Arginines, histidines and exposed phenylalanines lie side by side on one largely helical face of the target, an Imm-5-like domain-containing protein. The chemical problem for a binder was to cover the nonpolar patches without leaving the charged and polar groups between them short of partners. The starting design was a 68-residue minibinder with two helices joined by an acidic loop.

Target sequence, possibly one domain of the protein: MDEITFELSTNTKQRDLLRWAMDCAYHVLTFYEEEYPNDKRPRAAIEAGGKWLNNEITVSEARSLAFKAHAAAREAKNEQAIFVARSAGHTAATVHVKTHAVHAANYALRVFDYSEKEKEKERIWQYERLLKIIKKTID

Starting binder: KLTKEEIEEIIKILLKILDTLKEKFIKEDEKRNADSDDDDDDDGKNAVYDLFFKLEDELIDIMIAVRR

The predicted pose of the binder on its target:
């Protein structure tokens, strides 16, 4: 990610970073689920963020789901699926340590390593998404 | 001198060992916390979990670099 987005993220509260990480991972989730339509571990890790925000699960349960998404990444055969699964796992890990959100966003960007044009579009999308989340929380 | 294929195979083995250690750590952590709420962030436990993820990130990056 660029320096502007990184600086903005370091000044953002954990709950907003978690919402942002979820959005970043959801945005690329199709690159995993098209390859592995019956493996919902990455999706469950992203959903863990929302469940924790709604007080439906504990930090410990979210960590367990993060580990399952990272297991999916180890089992995946192609780079894009690996990156999606890592993004999802780091999204769930943001529940207990907010700096994981940066890793979730970066892995989502790496899905587009095949094209600098597409990667730049995704980088801009991630920046604008973080701004939208921060503005909504202020309001 | 190791081939790219041999290096990748070693990394896959290391990732599997790391998964086993993570699973063991989680199971032991669950036993200790059966009677406690750990929603209040434990910096020591969080640091250990973060180390597992960072090691995994590094191994994945090396594997991808070797494939290229």

All structures and binding outcomes here were computed, and none was measured. Each step was compared with the parent, the best design up to that point.

The first step, E56K, ranked worse. In the parent, E56 on the binder's second helix lay against target H70 and R86 and formed a salt bridge with R86. With lysine, the complex could not be modelled with confidence. Exchanging an ion pair for two neighboring positive charges was the likely cause, and glutamate stayed.

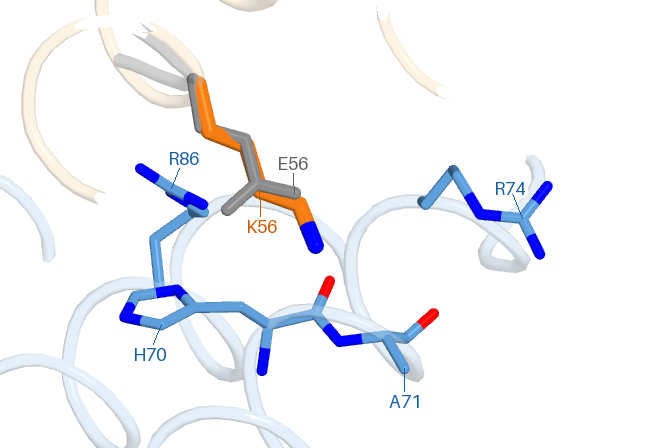
E56K overlaid on the parent's pose near target H70, A71, R74 and R86, with the old side chain gray, the new one orange and target residues blue. Dashes in these pictures mark polar contacts in a single prediction; the text goes by what most predictions agree on, which may be fewer bonds.

D41N left the ranking essentially unchanged. Neither the acid nor the amide at this loop position kept up any contact with the target, so the lost charge apparently mattered little. The replacement was not kept.

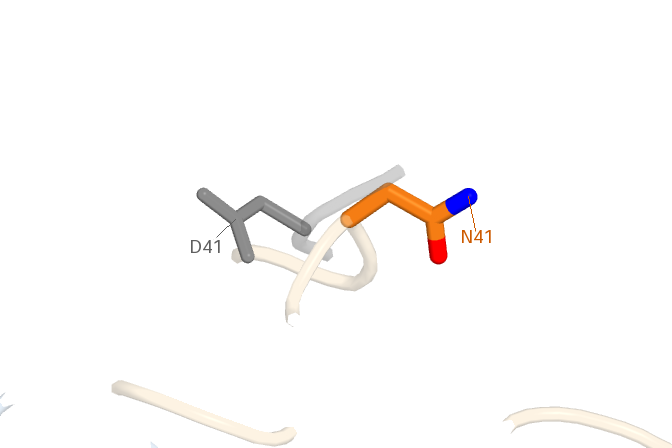
D41N, with the parent overlaid on the new pose and no target residue near enough to draw.

With Y49F/I60Q, the modelled interaction got stronger. On the second helix, Y49 had rested on target R63 and F67; phenylalanine kept both and also reached A66, A93 and H96, perhaps settling in more easily without a hydroxyl to accommodate. Farther along, I60 had only grazed target I82, whereas glutamine hydrogen-bonded to target R86 and the backbone of A73. Binder F25, D29 and N33 also gained contacts, while D19 and F53 lost some. The credit could not be divided between the replacements, and both entered the new parent.

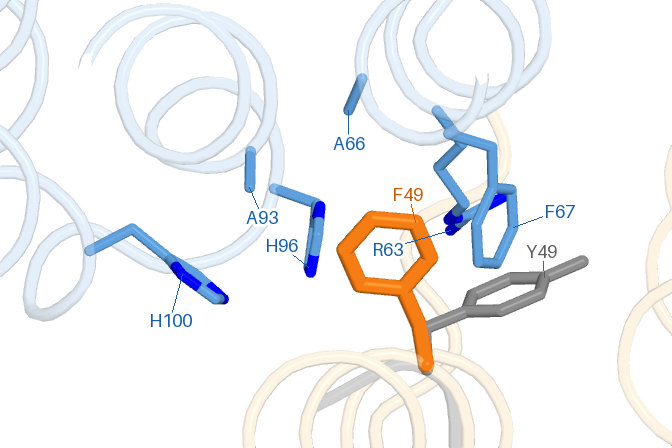
Y49F among target R63, A66, F67, A93, H96 and H100.

F25V ranked worse and was dropped. The ring of F25, on the first helix, had lain against target F67, but valine made no lasting contact. It was probably too short to help cover that aromatic side chain.

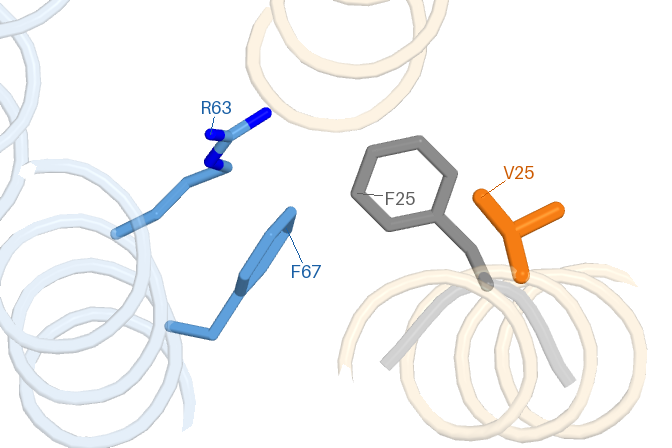
F25V beside target R63 and F67.

F53P weakened the modelled interaction. From the second helix, F53 had touched target A66, F67, H70, G89 and H90. The proline variant adopted a different pose, in which this residue met only H90 and H103. Proline has little reach and no backbone NH for helical hydrogen bonding, and either could have contributed. The parent was retained.

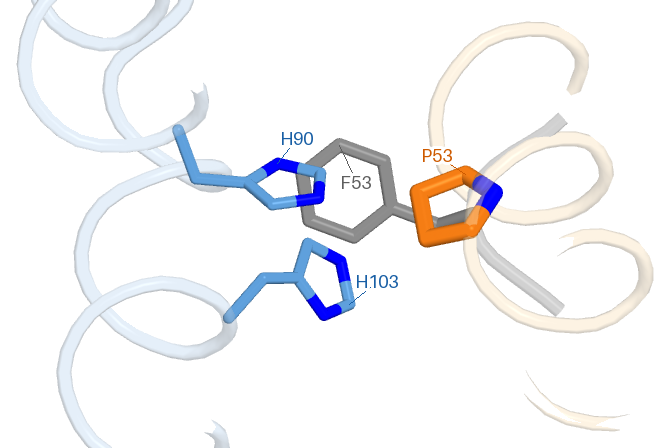
F53P near target H90 and H103, with the parent overlaid on the new pose.

At the same position, F53M ranked better. Methionine preserved the contacts with target F67, H70, G89 and H90 and traded A66 for H100, while binder F25 gained a contact with target R63. A flexible nonpolar chain may have fitted this histidine-lined surface better than a rigid ring. M53 was carried forward.

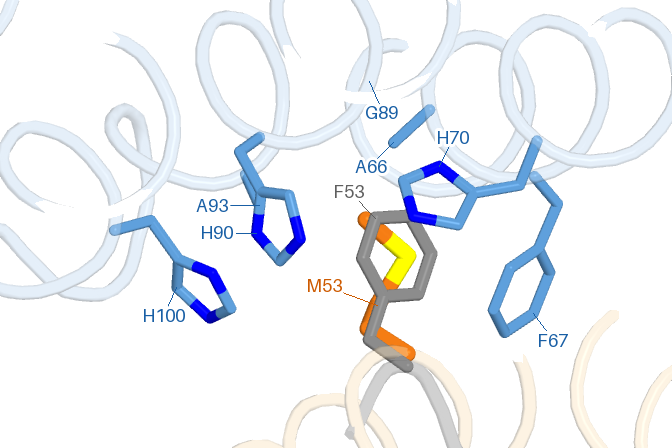
F53M among target A66, F67, H70, G89, H90, A93 and H100.

E30K/E56R ranked far worse. E30, on the first helix, had merely brushed target S60 and S64, while E56 in this parent formed its salt bridge with target R74. The variant had no reliable pose and was discarded. Placing arginine against arginine was the more obvious suspect, in line with E56K, though E30K was not tested alone.

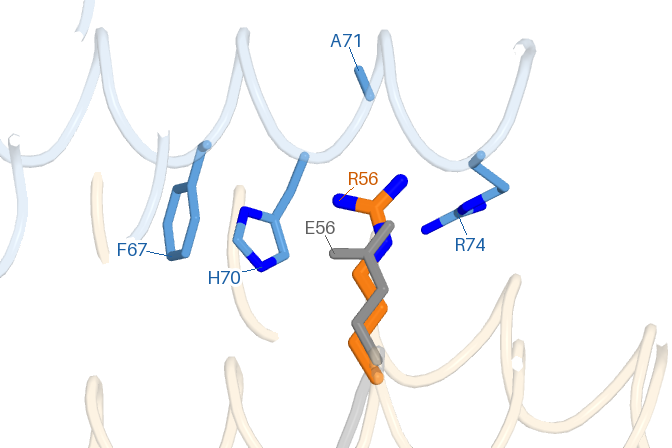
E56R overlaid on the parent's pose near target F67, H70, A71 and R74.

After I26Y/E56L, the modelled interaction was much weaker. I26 on the first helix had packed against target F67, and E56 had paired with target R74; the variant could not be placed with confidence. Leucine could form no salt bridge, and tyrosine may have been too bulky, but the two effects were inseparable. Neither replacement was kept.

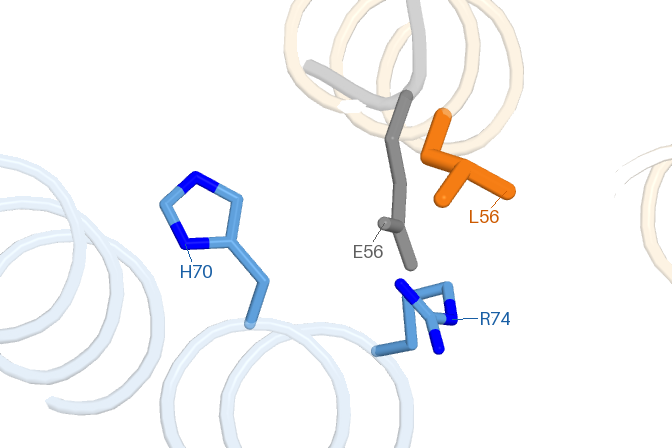
E56L beside target H70 and R74.

K22Q ranked worse. K22, on the first helix, had touched target F67 with its charge close to target R74. Glutamine kept the F67 contact and removed that apparent repulsion, although binder F25 and K45 lost their packing against target R63. The contacts gave no clear explanation, and lysine stayed.

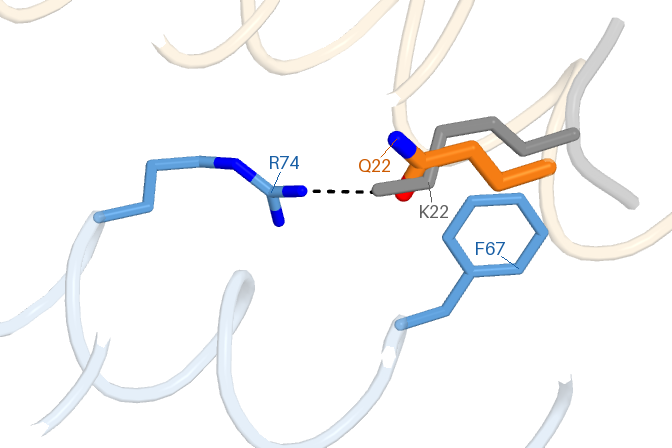
K22Q beside target F67 and R74.

D39L/F49I made the modelled interaction far weaker and was rejected. Loop residue D39 had no stable partner on the target, whereas F49 touched target R63, F67, A93 and H96. No dependable pose emerged. A branched isoleucine plausibly could not fill the space of the ring, though a contribution from the loop leucine remained possible.

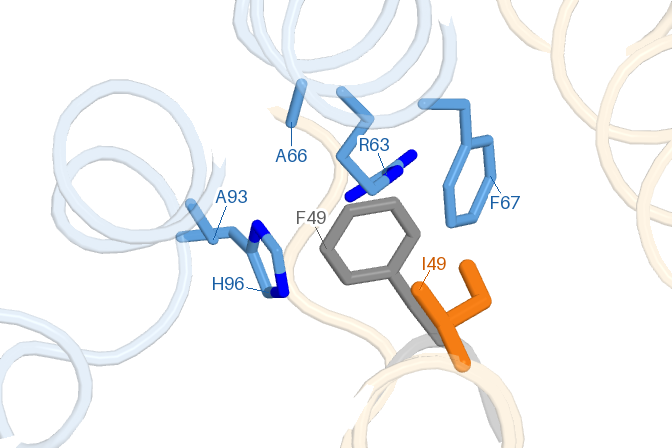
F49I among target R63, A66, F67, A93 and H96.

D29K ranked far worse. On the first helix, D29 had hydrogen-bonded to target S60 and formed a salt bridge with R63. Lysine held on to neither, and binder F25 and N33 also lost contacts there. Reversing the charge beside an arginine appeared to loosen this part of the interface, so aspartate remained.

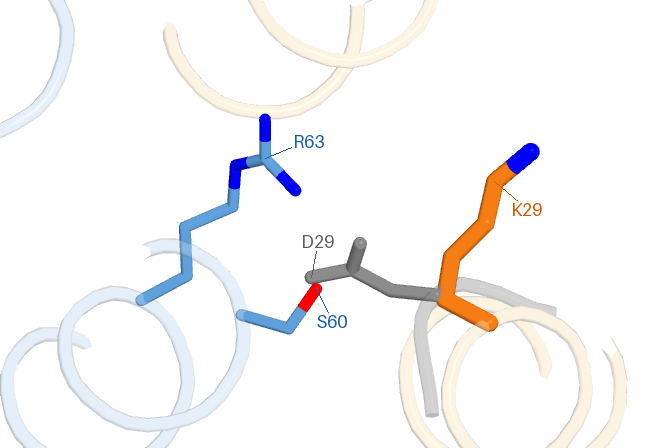
D29K beside target S60 and R63.

E56D made the modelled interaction much stronger. Glutamate had packed and paired with target R74 alone. Aspartate, one methylene shorter, formed salt bridges with both R74 and R86, made a backbone hydrogen bond with R86 and touched H70. Binder Q60 also came to rest against target R86. The shorter chain seemed to hold its carboxylate where both arginines could share it, and this variant became the parent.

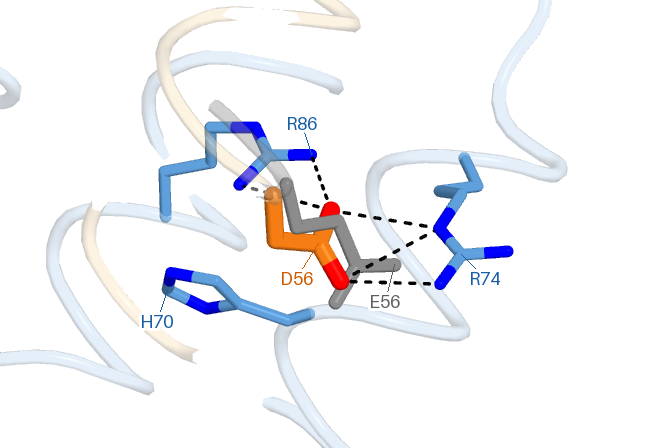
E56D among target H70, R74 and R86.

D19E ranked far worse and was not adopted. D19, on the first helix, formed a salt bridge with target R74; glutamate kept it and added packing, so the local contacts did not explain the drop. Elsewhere, some contacts appeared, but binder D56 lost its backbone hydrogen bond with target R86. The longer acid may have disturbed the arrangement around the two arginines.

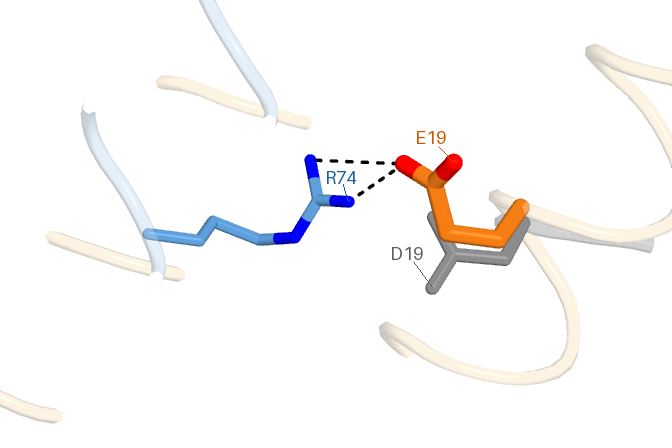
D19E beside target R74.

D39T made no appreciable difference to the ranking. The loop aspartate had no persistent target contact, and threonine only skimmed target V59. As at position 41, the charge seemed dispensable, and the parent stood.

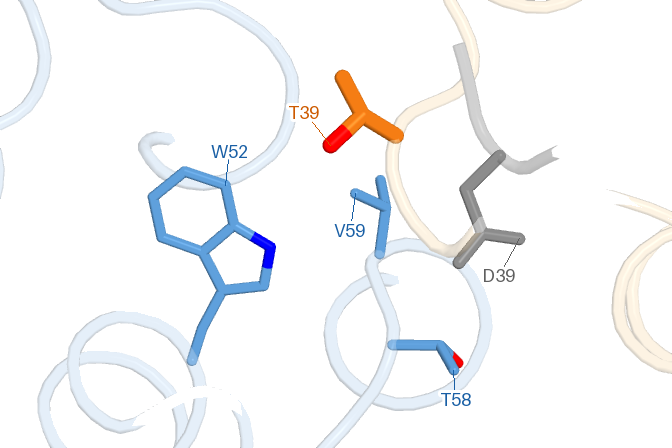
D39T near target W52, T58 and V59.

I26L ranked about level with the parent. Leucine lay against target S64 and F67 just as isoleucine had, suggesting that either branching pattern served for this nonpolar contact. Isoleucine was retained.

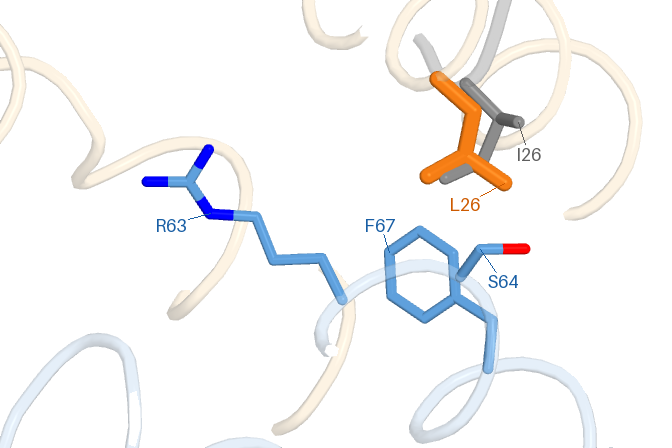
I26L beside target R63, S64 and F67.

With D19Y, the modelled interaction got much weaker. Tyrosine packed against target R74 and hydrogen-bonded to it, but the salt bridge was gone, and binder L15, F25 and I26 each lost a contact along the first helix. Since glutamate had also fared badly, lost charge could not be the whole explanation; the position seemed to need a short side chain. D19 stayed.

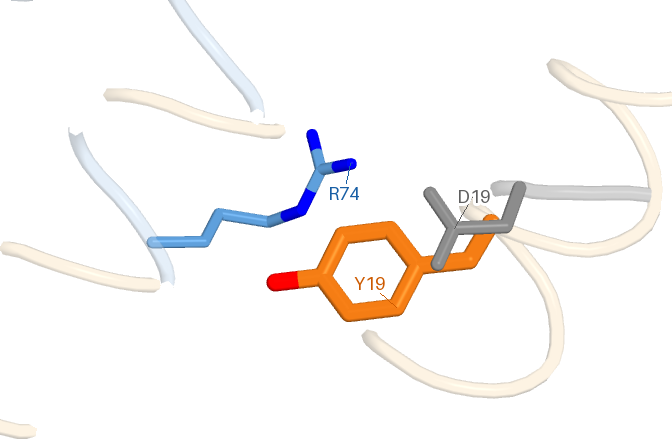
D19Y beside target R74.

F49Y/F52V ranked far worse and was set aside. Tyrosine hydrogen-bonded to the backbone of target R63 and still touched R63, F67 and H96, but gave up phenylalanine's contacts with A66 and A93. One helical turn away, valine still met target F67, with less surface to offer than F52. Poorer nonpolar packing was a reasonable inference, though neither replacement could be singled out.

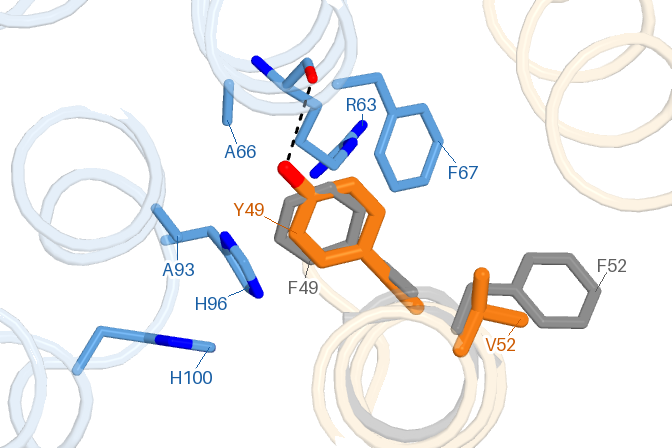
F49Y/F52V with target R63, A66, F67, A93, H96 and H100.

F49W/D56N left the modelled interaction far weaker. F49 had been seated among target R63, A66, F67, A93 and H96, and D56 had bridged target R74 and R86; the variant yielded no trustworthy pose. Tryptophan may have been too large, and asparagine lacked the charge for either salt bridge. Their shares were unresolved, and both were dropped.

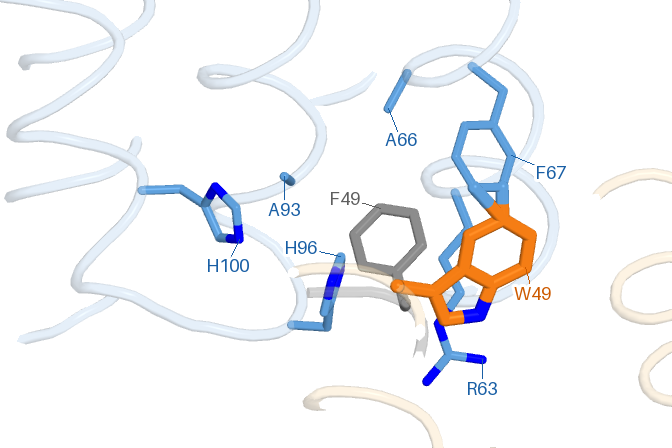
F49W among target R63, A66, F67, A93, H96 and H100.

The best design overall was the parent established by E56D, carrying Y49F/F53M/E56D/I60Q. It ranked far better than the start, and its interface was predicted with confidence.

Final binder: KLTKEEIEEIIKILLKILDTLKEKFIKEDEKRNADSDDDDDDDGKNAVFDLFMKLDDELQDIMIAVRR

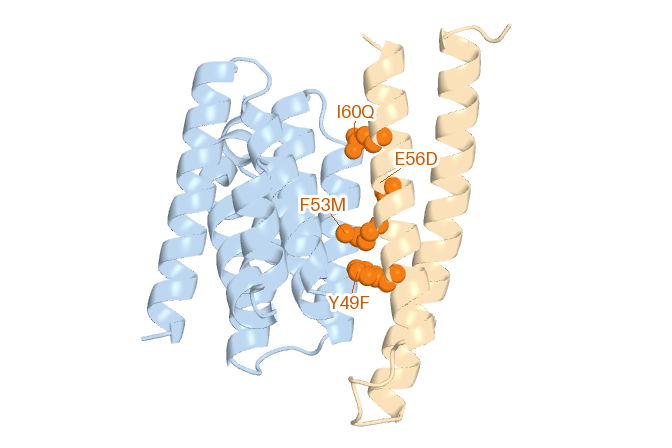
The final complex, with the target pale blue, the binder pale orange and side chains that differ from the start as orange spheres.

The predictions favored a nonpolar core around target F67, flanked by short acids facing the arginines. In the core, they preferred phenylalanine at binder position 25, flexible methionine at 53, and isoleucine or leucine at 26. F49, reaching target A66 and A93, and Q60, hydrogen-bonding to target A73 and R86, were favored as a pair. Among the charged positions, the binder did best with aspartate at 56 between target R74 and R86, at 19 against R74, and at 29 against R63 and S60. Binder D57 and D61 also paired with target R86 and R110, but were never varied.

The predictions argued against positive charge at binder positions 29 and 56, longer side chains at 19, valine at 25, proline at 53 and glutamine in place of K22. Every variant that gave up F49, F52 or the acid at 56 also ranked worse, although most of that evidence came from paired replacements. Loop positions 39 and 41 tolerated small polar replacements, with no predicted gain.